# Mutating a nanobody against a Mesorhizobium cupin

The target was a cupin domain-containing protein from an unclassified Mesorhizobium: MHVAAANGAAGLCIFEQWVGPGSGAPTHAHMVEEVLTVIAGEAEMWVDDRRAVLAAGQSLIIPAHRKHGFRNVASGTLHIHAVLASPIFEASFDGAAEPVRRWTA

The starting binder was a 121-residue nanobody: QVQLVETGGGLVQPGGSLRLSCTASGFTFSSYFMHWVRQAPGKGLEWLSSIQAKSDKTSYADSVKGRFTISRDNAKNTLYLQMNSLQPDDTAVYFCARDNDDGYGFAMDYWGQGTQVTVSS

A model of the two together, with the target as the first chain:
Amino acid sequence: MHVAAANGAAGLCIFEQWVGPGSGAPTHAHMVEEVLTVIAGEAEMWVDDRRAVLAAGQSLIIPAHRKHGFRNVASGTLHIHAVLASPIFEASFDGAAEPVRRWTA
Amino acid sequence: QVQLVETGGGLVQPGGSLRLSCTASGFTFSSYFMHWVRQAPGKGLEWLSSIQAKSDKTSYADSVKGRFTISRDNAKNTLYLQMNSLQPDDTAVYFCARDNDDGYGFAMDYWGQGTQVTVSS
Repeated sequence: MHVAAANGAAGLCIFEQWVGPGSGAPTHAHMVEEVLTVIAGEAEMWVDDRRAVLAAGQSLIIPAHRKHGFRNVASGTLHIHAVLASPIFEASFDGAAEPVRRWTA
Repeated sequence: QVQLVETGGGLVQPGGSLRLSCTASGFTFSSYFMHWVRQAPGKGLEWLSSIQAKSDKTSYADSVKGRFTISRDNAKNTLYLQMNSLQPDDTAVYFCARDNDDGYGFAMDYWGQGTQVTVSS
């Protein structure tokens, strides 16, 4: 985590993730807009029923409430940079009763 | 080197049961939240269940709640999924996944190679 309510952010959450081959984020949604950028490697990303493979330097805008996920489809480590339009990370797995929240004040 | 190895998949009739196991090595298993995730042909990754490191808190997707039970044995570095009342829609490759929970992000950072479950008459 780089920027969030936990360290004084009022409107943004920014973090990075390193993901091994074949792993990823199962389908989930946020209450706010998210931007995912591939820093290194390749990710298959989906938003609702649309899919694309993103490589280093490419970004995807995920509108609020849209179901999405991604998977490392390469043999090396996937490095993802993420921005959420909220100071608190909140995400709900599809079908989950409760959201996951991180980095609260 | 982190390794997760899923076993226990197979062919089962509708209404049947299977128990999946996941053996972990190369990391401190008892310190990580663990998940079961599946992928049906042509579909994205579906989260099924999570269990906290100390095994006192679990959560389930609505599609499996009441039929599947996640458990862990930290002494044996093993994660389990008991699957009851299986239906054709449960046909998928099932993955054991380690949470990326050093408190950063949402993605699971390591998965096993998966075990095939096929529910067919």

The site combined strands and loops. Nanobody framework residues V37, L45 and W47 gathered around target P26. In CDR3, F106 lay against a largely hydrophobic target patch of H28, F89, A91, F93 and V100, while D99 and D101 formed salt bridges with target R102. Numbering is sequential along each chain, not an antibody scheme.

All structures and binding effects here were computed, and none was tested experimentally.

## 1. G103->F and F106->E

With G103->F and F106->E, predicted binding came out weaker than for the starting design. Binder 103 lost its backbone hydrogen bond to target W103. Glutamate at 106 hydrogen-bonded to target H28, but gave up packing against A91, F93 and V100 and approached E34. Lost packing and charge repulsion were plausible costs, though neither mutation was tested alone.

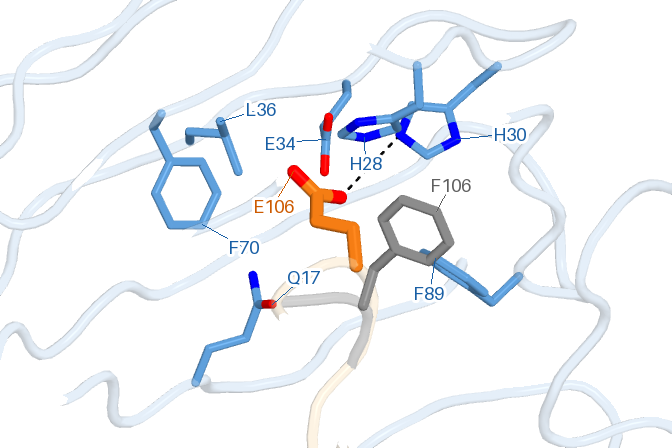
F106->E near target H28, E34 and F89, with the old side chain gray, the new one orange and target residues blue. These views use one predicted model apiece and draw its polar contacts as dashes; the text follows the consensus of the predictions, so the two can differ.

## 2. Y110->Q

Should the binder carry Y110->Q, its affinity was expected to hold steady. Both side chains at this CDR3 position only grazed target S23, so there was probably little to lose. The starting design remained the running best.

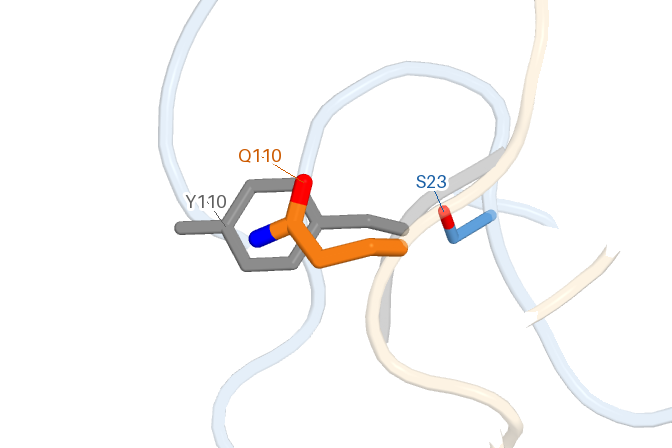
Y110->Q beside target S23.

## 3. G105->N and F106->Y

G105->N with F106->Y made predicted binding much weaker. Binder G105 had made a backbone hydrogen bond to target R102, next to the well-packed binder F106. Both mutations added bulk and polarity, but the design could not be placed reliably, leaving the cause open.

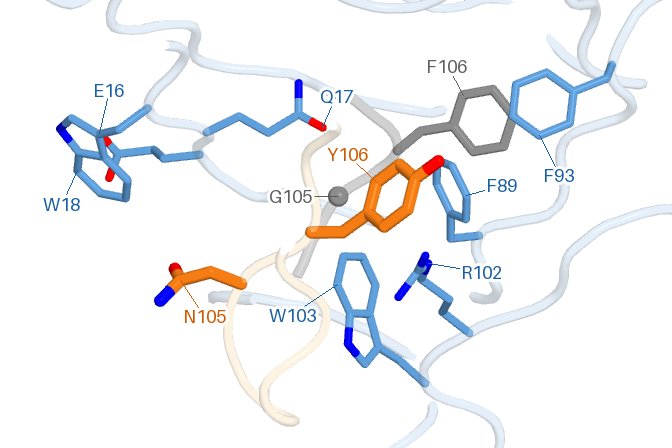
G105->N and F106->Y laid onto the earlier pose, near target F89, F93 and R102.

## 4. D101->E and D109->N

The complex bearing D101->E and D109->N was predicted to be about as tight as the running best, and the pair was not kept. Binder 101 lost its salt bridge to target R102, while 109 traded a backbone hydrogen bond with target G20 for one with S23. Neither original contact appeared essential.

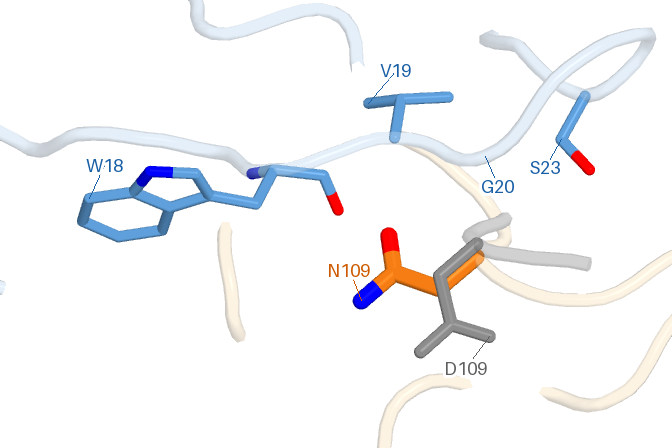
D109->N near target G20 and S23.

## 5. N100->S and G105->S

The affinity of the N100->S, G105->S design was estimated to be lower than that of the running best. Binder 100 lost a marginal contact with target Q17, and S105 kept the backbone bond to target R102. Nearby, binder F106 lost its bond to target Q17 and A107 came away from target A25 and F70, suggesting a disturbed loop.

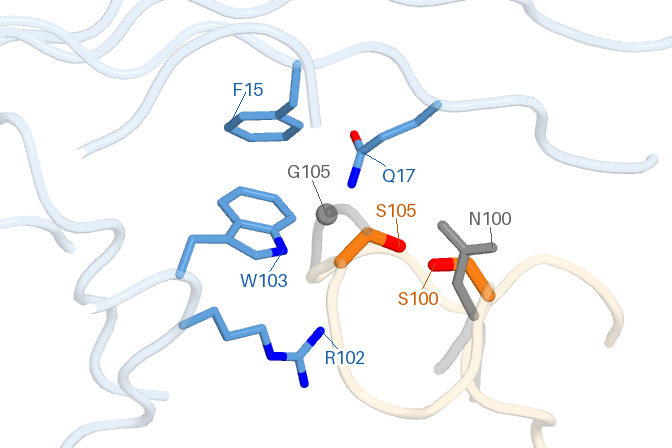
N100->S and G105->S near target Q17, R102 and W103.

## 6. G105->L and M108->N

Owing to G105->L and M108->N, the modeled complex weakened sharply. Binder M108 had covered target P26 and F93, a nonpolar surface that asparagine would suit poorly. Without a trustworthy pose, however, the new contacts were unknown.

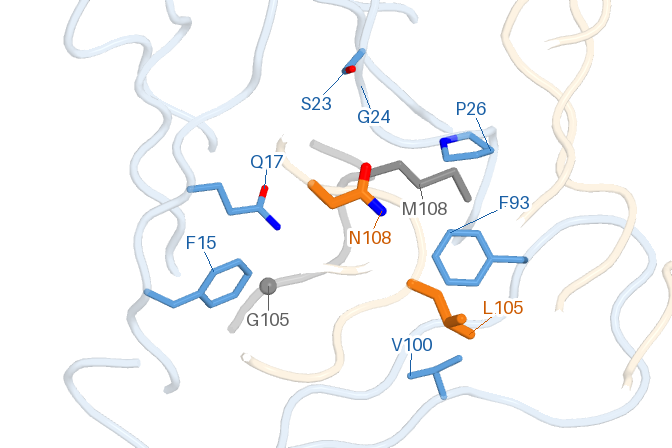
G105->L and M108->N near target Q17, P26 and F93.

## 7. G105->L

With G105->L alone, predicted binding came out far weaker than for the running best, again without a reliable pose. Leucine was therefore enough for a large loss even with binder M108 intact. Glycine, whose backbone had bonded to target R102, may have allowed a turn or close approach that side chains hindered.

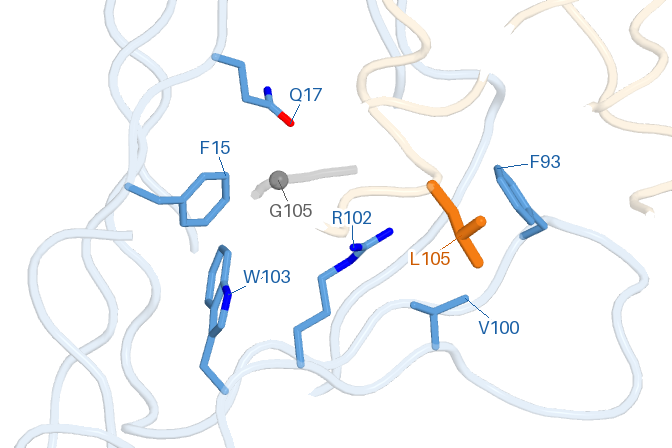
G105->L laid onto the earlier pose, near target F15, Q17 and R102.

## 8. Q52->K and M108->F

Should the binder carry Q52->K and M108->F, its affinity was expected to fall. Position 52, in CDR2, had no lasting target contact either way. Binder F108 still covered target P26 and F93 but lacked the backbone bond to S23, and binder W111 lost its packing against target G22 and R71. The rigid ring may have fitted less well than methionine, though an effect of the lysine could not be excluded.

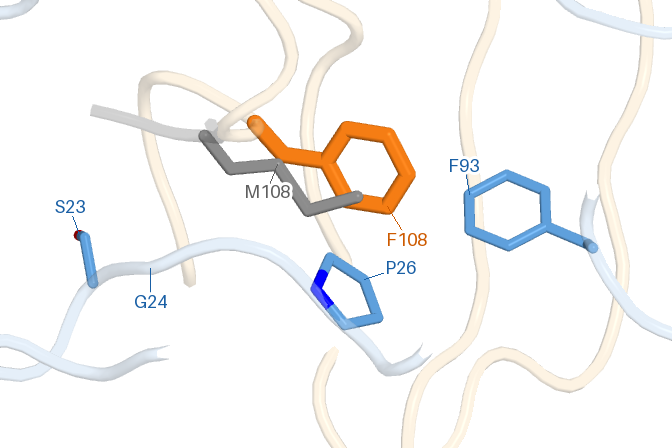
M108->F among target S23, G24, P26 and F93.

## 9. Y104->P

Y104->P made predicted binding stronger, and this design became the running best. Both tyrosine and proline merely brushed the target around M1 and W103. Elsewhere, binder F106 exchanged packing against target V100 for A25, and framework Q39 packed against target R71. Because proline restricts the backbone, the benefit plausibly came from shaping CDR3.

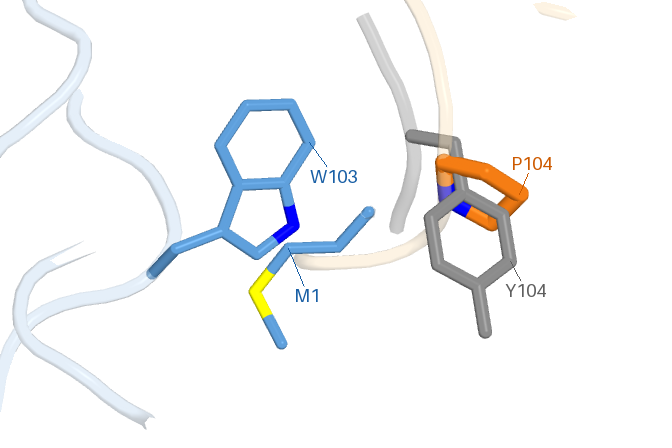
Y104->P near target M1 and W103.

## 10. G105->Q and F106->Y

The complex bearing G105->Q and F106->Y was predicted to be looser than the running best. Binder Q105 packed against target V100, where glycine had made only light contacts nearby, and Y106 hydrogen-bonded to target E34. These gains apparently did not offset the costs, which included the backbone bond from 106 to target Q17 and binder D99's salt bridge to target R102.

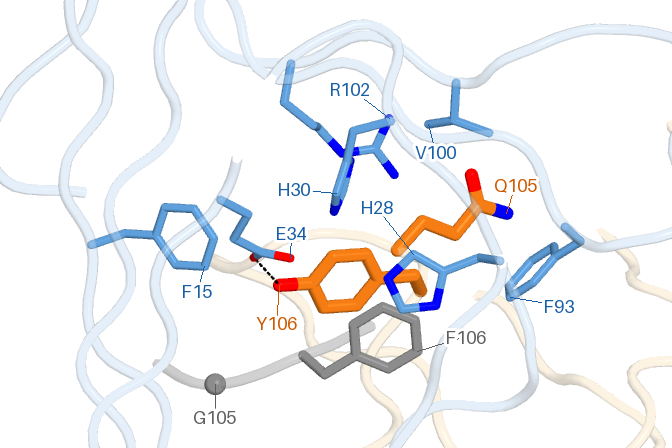
G105->Q and F106->Y near target H28, E34 and V100, with the old binder laid onto the new pose.

## 11. P104->A and A107->F

The affinity of the P104->A, A107->F design was estimated to be higher than that of the running best, and both mutations were carried forward. Alanine at 107 had hardly reached target R102, whereas phenylalanine packed against a second target patch of F15, Q17, F89, R102 and W103. Binder A104 also packed against target R102, and the pose shifted, losing binder D99's salt bridge. Burying more aromatic surface was a likely benefit, but the mutations were not separated.

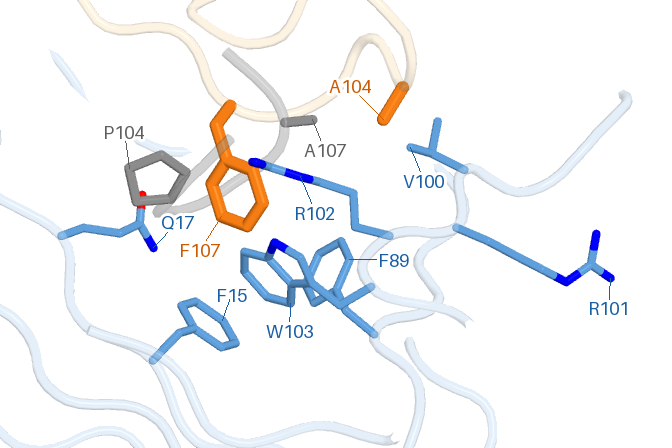
P104->A and A107->F near target F15, F89, R102 and W103.

## 12. D101->A

Owing to D101->A, the modeled complex weakened greatly. The contacts did not explain this: binder D101 had no persistent partner in the running best, and alanine only skimmed target R102. Aspartate might have supported the loop's conformation.

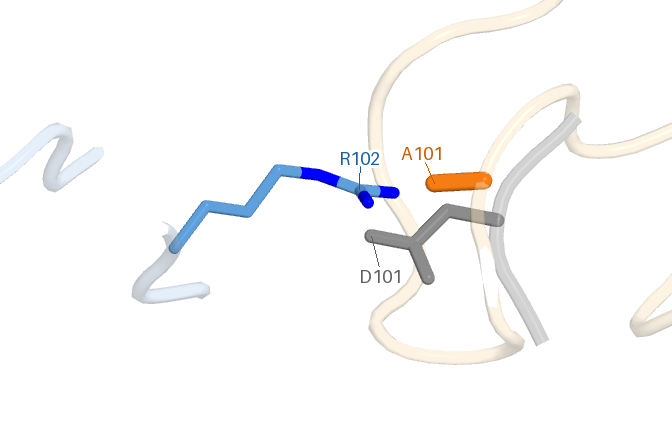
D101->A beside target R102.

## 13. D101->G and F106->E

With D101->G and F106->E, predicted binding came out far weaker than for the running best. Binder G101 scarcely met target R102, and E106 replaced the ring's hydrophobic packing with a backbone bond to target Q17. As the pose shifted, binder F107 moved from target R102 and W103 toward A25 and H28. Binder D99 regained its salt bridge, evidently without making up the difference.

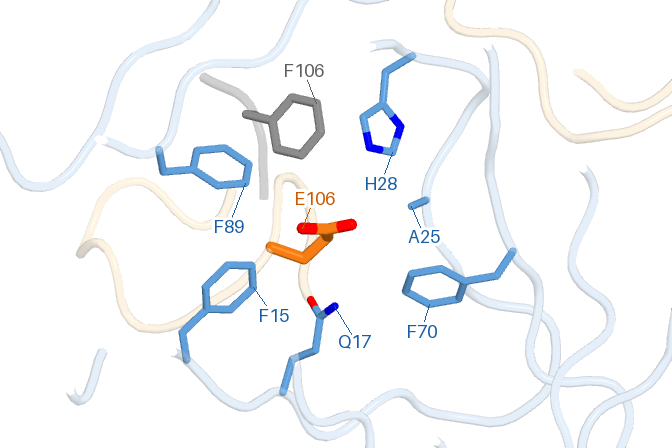
F106->E near target Q17, H28 and F89, with the old binder laid onto the new pose.

## 14. A104->M and F106->K

Should the binder carry A104->M and F106->K, its affinity was expected to fall steeply. No dependable pose emerged. Judging from the earlier one, methionine might have crowded target R102, while lysine would have brought a charge to the nonpolar surface of target F89, F93 and V100.

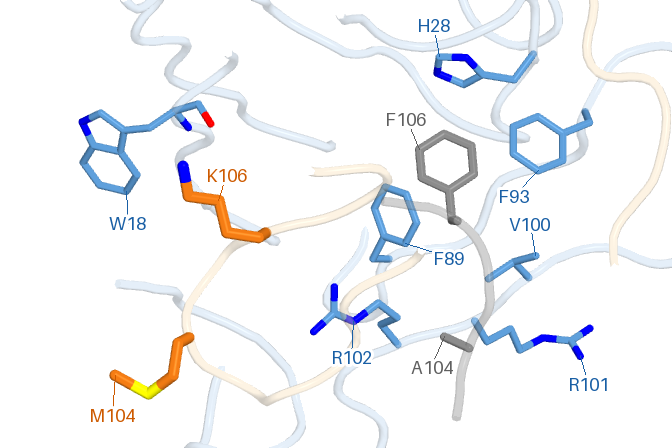
A104->M and F106->K laid onto the earlier pose, near target F89, F93 and R102.

## 15. D101->E and F106->Y

D101->E with F106->Y made predicted binding much weaker. Binder 101 still had no stable target contact. Y106 hydrogen-bonded to the backbone of target A91 and F93 but lost packing against H28 and F89. Accommodating the hydroxyl may have displaced the ring, although design 12 had shown that 101 could also matter.

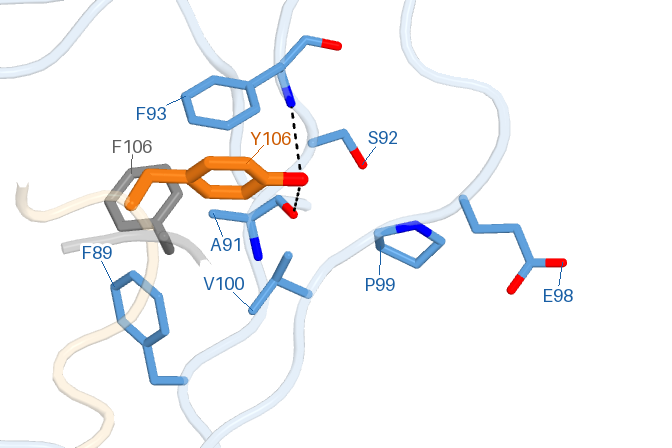
F106->Y near target F89, A91, S92 and F93.

## 16. F106->E and F107->W

The complex bearing F106->E and F107->W was predicted to be far looser than the running best. In a shifted pose, binder W107 took over the patch around target H28 and F93. Binder E106 landed against target F15, Q17 and F89, close to E34. A carboxylate among aromatic rings and near another acid was probably unfavorable.

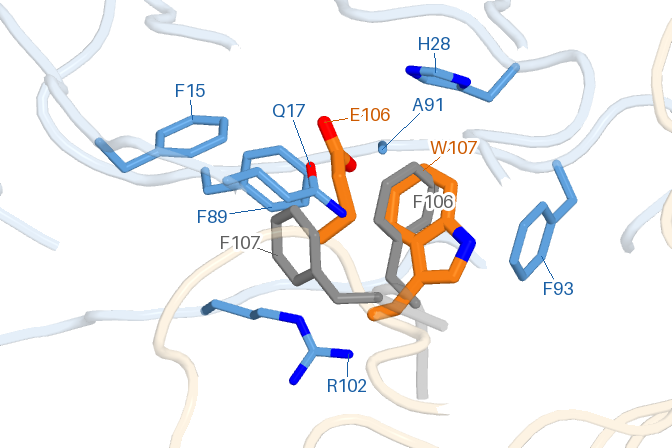
F106->E and F107->W near target F15, H28, F89 and F93.

## 17. F106->Y and F107->A

The affinity of the F106->Y, F107->A design was estimated to be much lower than that of the running best. Binder Y106 hydrogen-bonded to target E34 but left A91, F93 and V100. Alanine at 107 made only glancing contacts in place of the ring's broad packing. Poorer coverage of both patches was a reasonable explanation.

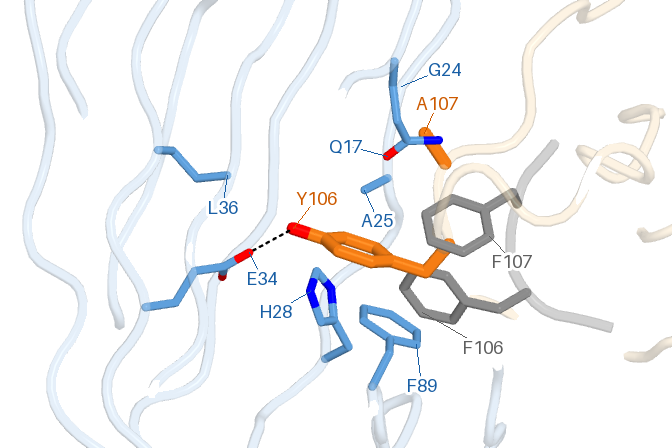
F106->Y and F107->A near target Q17, H28, E34 and F89.

## 18. A104->P and F106->P

Owing to A104->P and F106->P, the modeled complex strengthened, giving a new running best. The pose shifted and the loop residues traded places: binder P106 packed against target F15, Q17, F89 and W103 and made a backbone bond to R102, while binder F107 moved onto the patch that F106 had vacated.

Binder P104 left target R102 to pack against W18 and form a backbone bond with M1, and binder D99 recovered its salt bridge. Together, the prolines may have stabilized a loop shape that covered both patches without burying a charge.

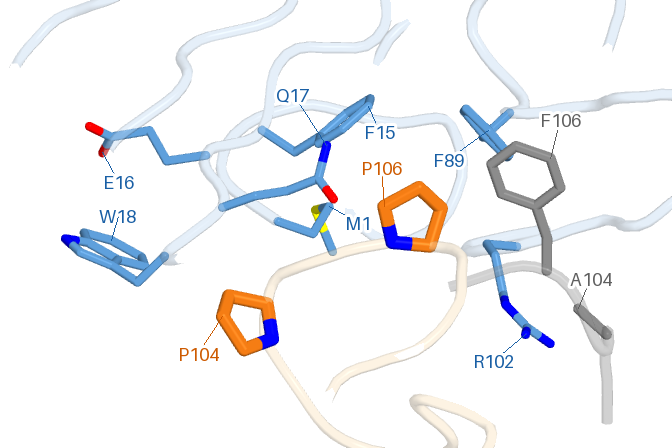
A104->P and F106->P near target M1, F15, W18 and F89, with the old binder laid onto the new pose.

## 19. D99->I and F107->P

With D99->I and F107->P, predicted binding came out far weaker than for the running best. The mutations removed the charge paired with target R102 and the ring covering target A25, H28, F89, A91, F93 and V100. Either loss could have mattered, and the pose was too uncertain to say more.

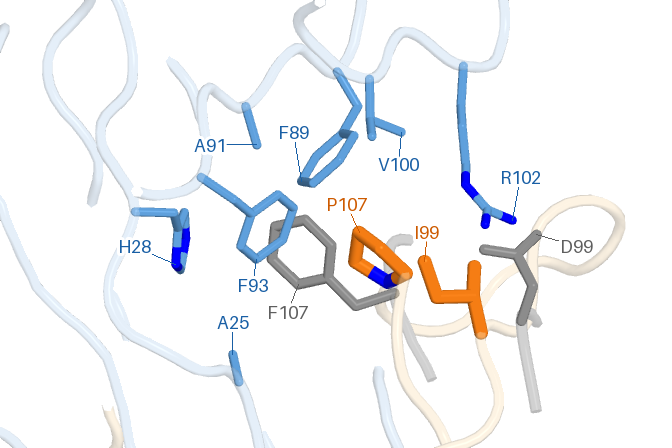
D99->I and F107->P near target H28, F89, F93 and R102.

## What the predictions favored

The best overall was design 18, which carried Y104->P, F106->P and A107->F and was predicted to bind far more strongly than the start, with a confidently modeled interface: QVQLVETGGGLVQPGGSLRLSCTASGFTFSSYFMHWVRQAPGKGLEWLSSIQAKSDKTSYADSVKGRFTISRDNAKNTLYLQMNSLQPDDTAVYFCARDNDDGPGPFMDYWGQGTQVTVSS

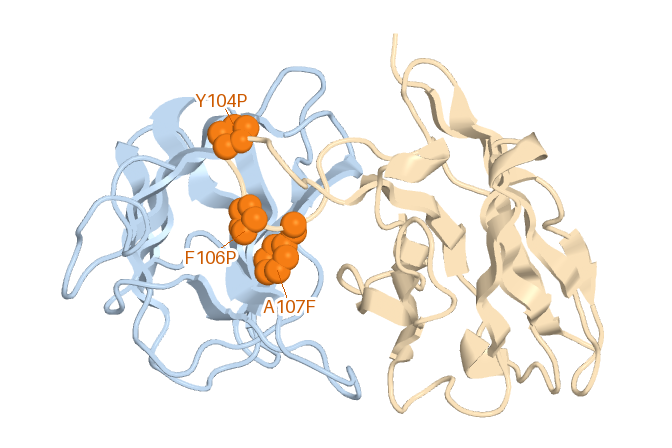
The final complex, with the target pale blue, the binder pale orange and side chains that differ from the start as orange spheres.

The predictions favored nonpolar CDR3 side chains on two adjoining target patches. The one around H28, F93 and V100 suited phenylalanine, supplied from binder 106 or, finally, 107. The one around F15, Q17 and W103 accepted phenylalanine or proline. The best arrangement placed prolines at binder 104 and 106 around G105, with D99 paired to target R102 and M108 against target P26 and F93. Framework V37, L45, W47 and W111 also packed around target P26, although they were never varied.

The things to avoid were replacing binder G105, putting a charge or tyrosine at 106, and changing D101 once F107 was present. Every such design lost predicted affinity, even when it gained hydrogen bonds, though only G105->L and D101->A were tested alone.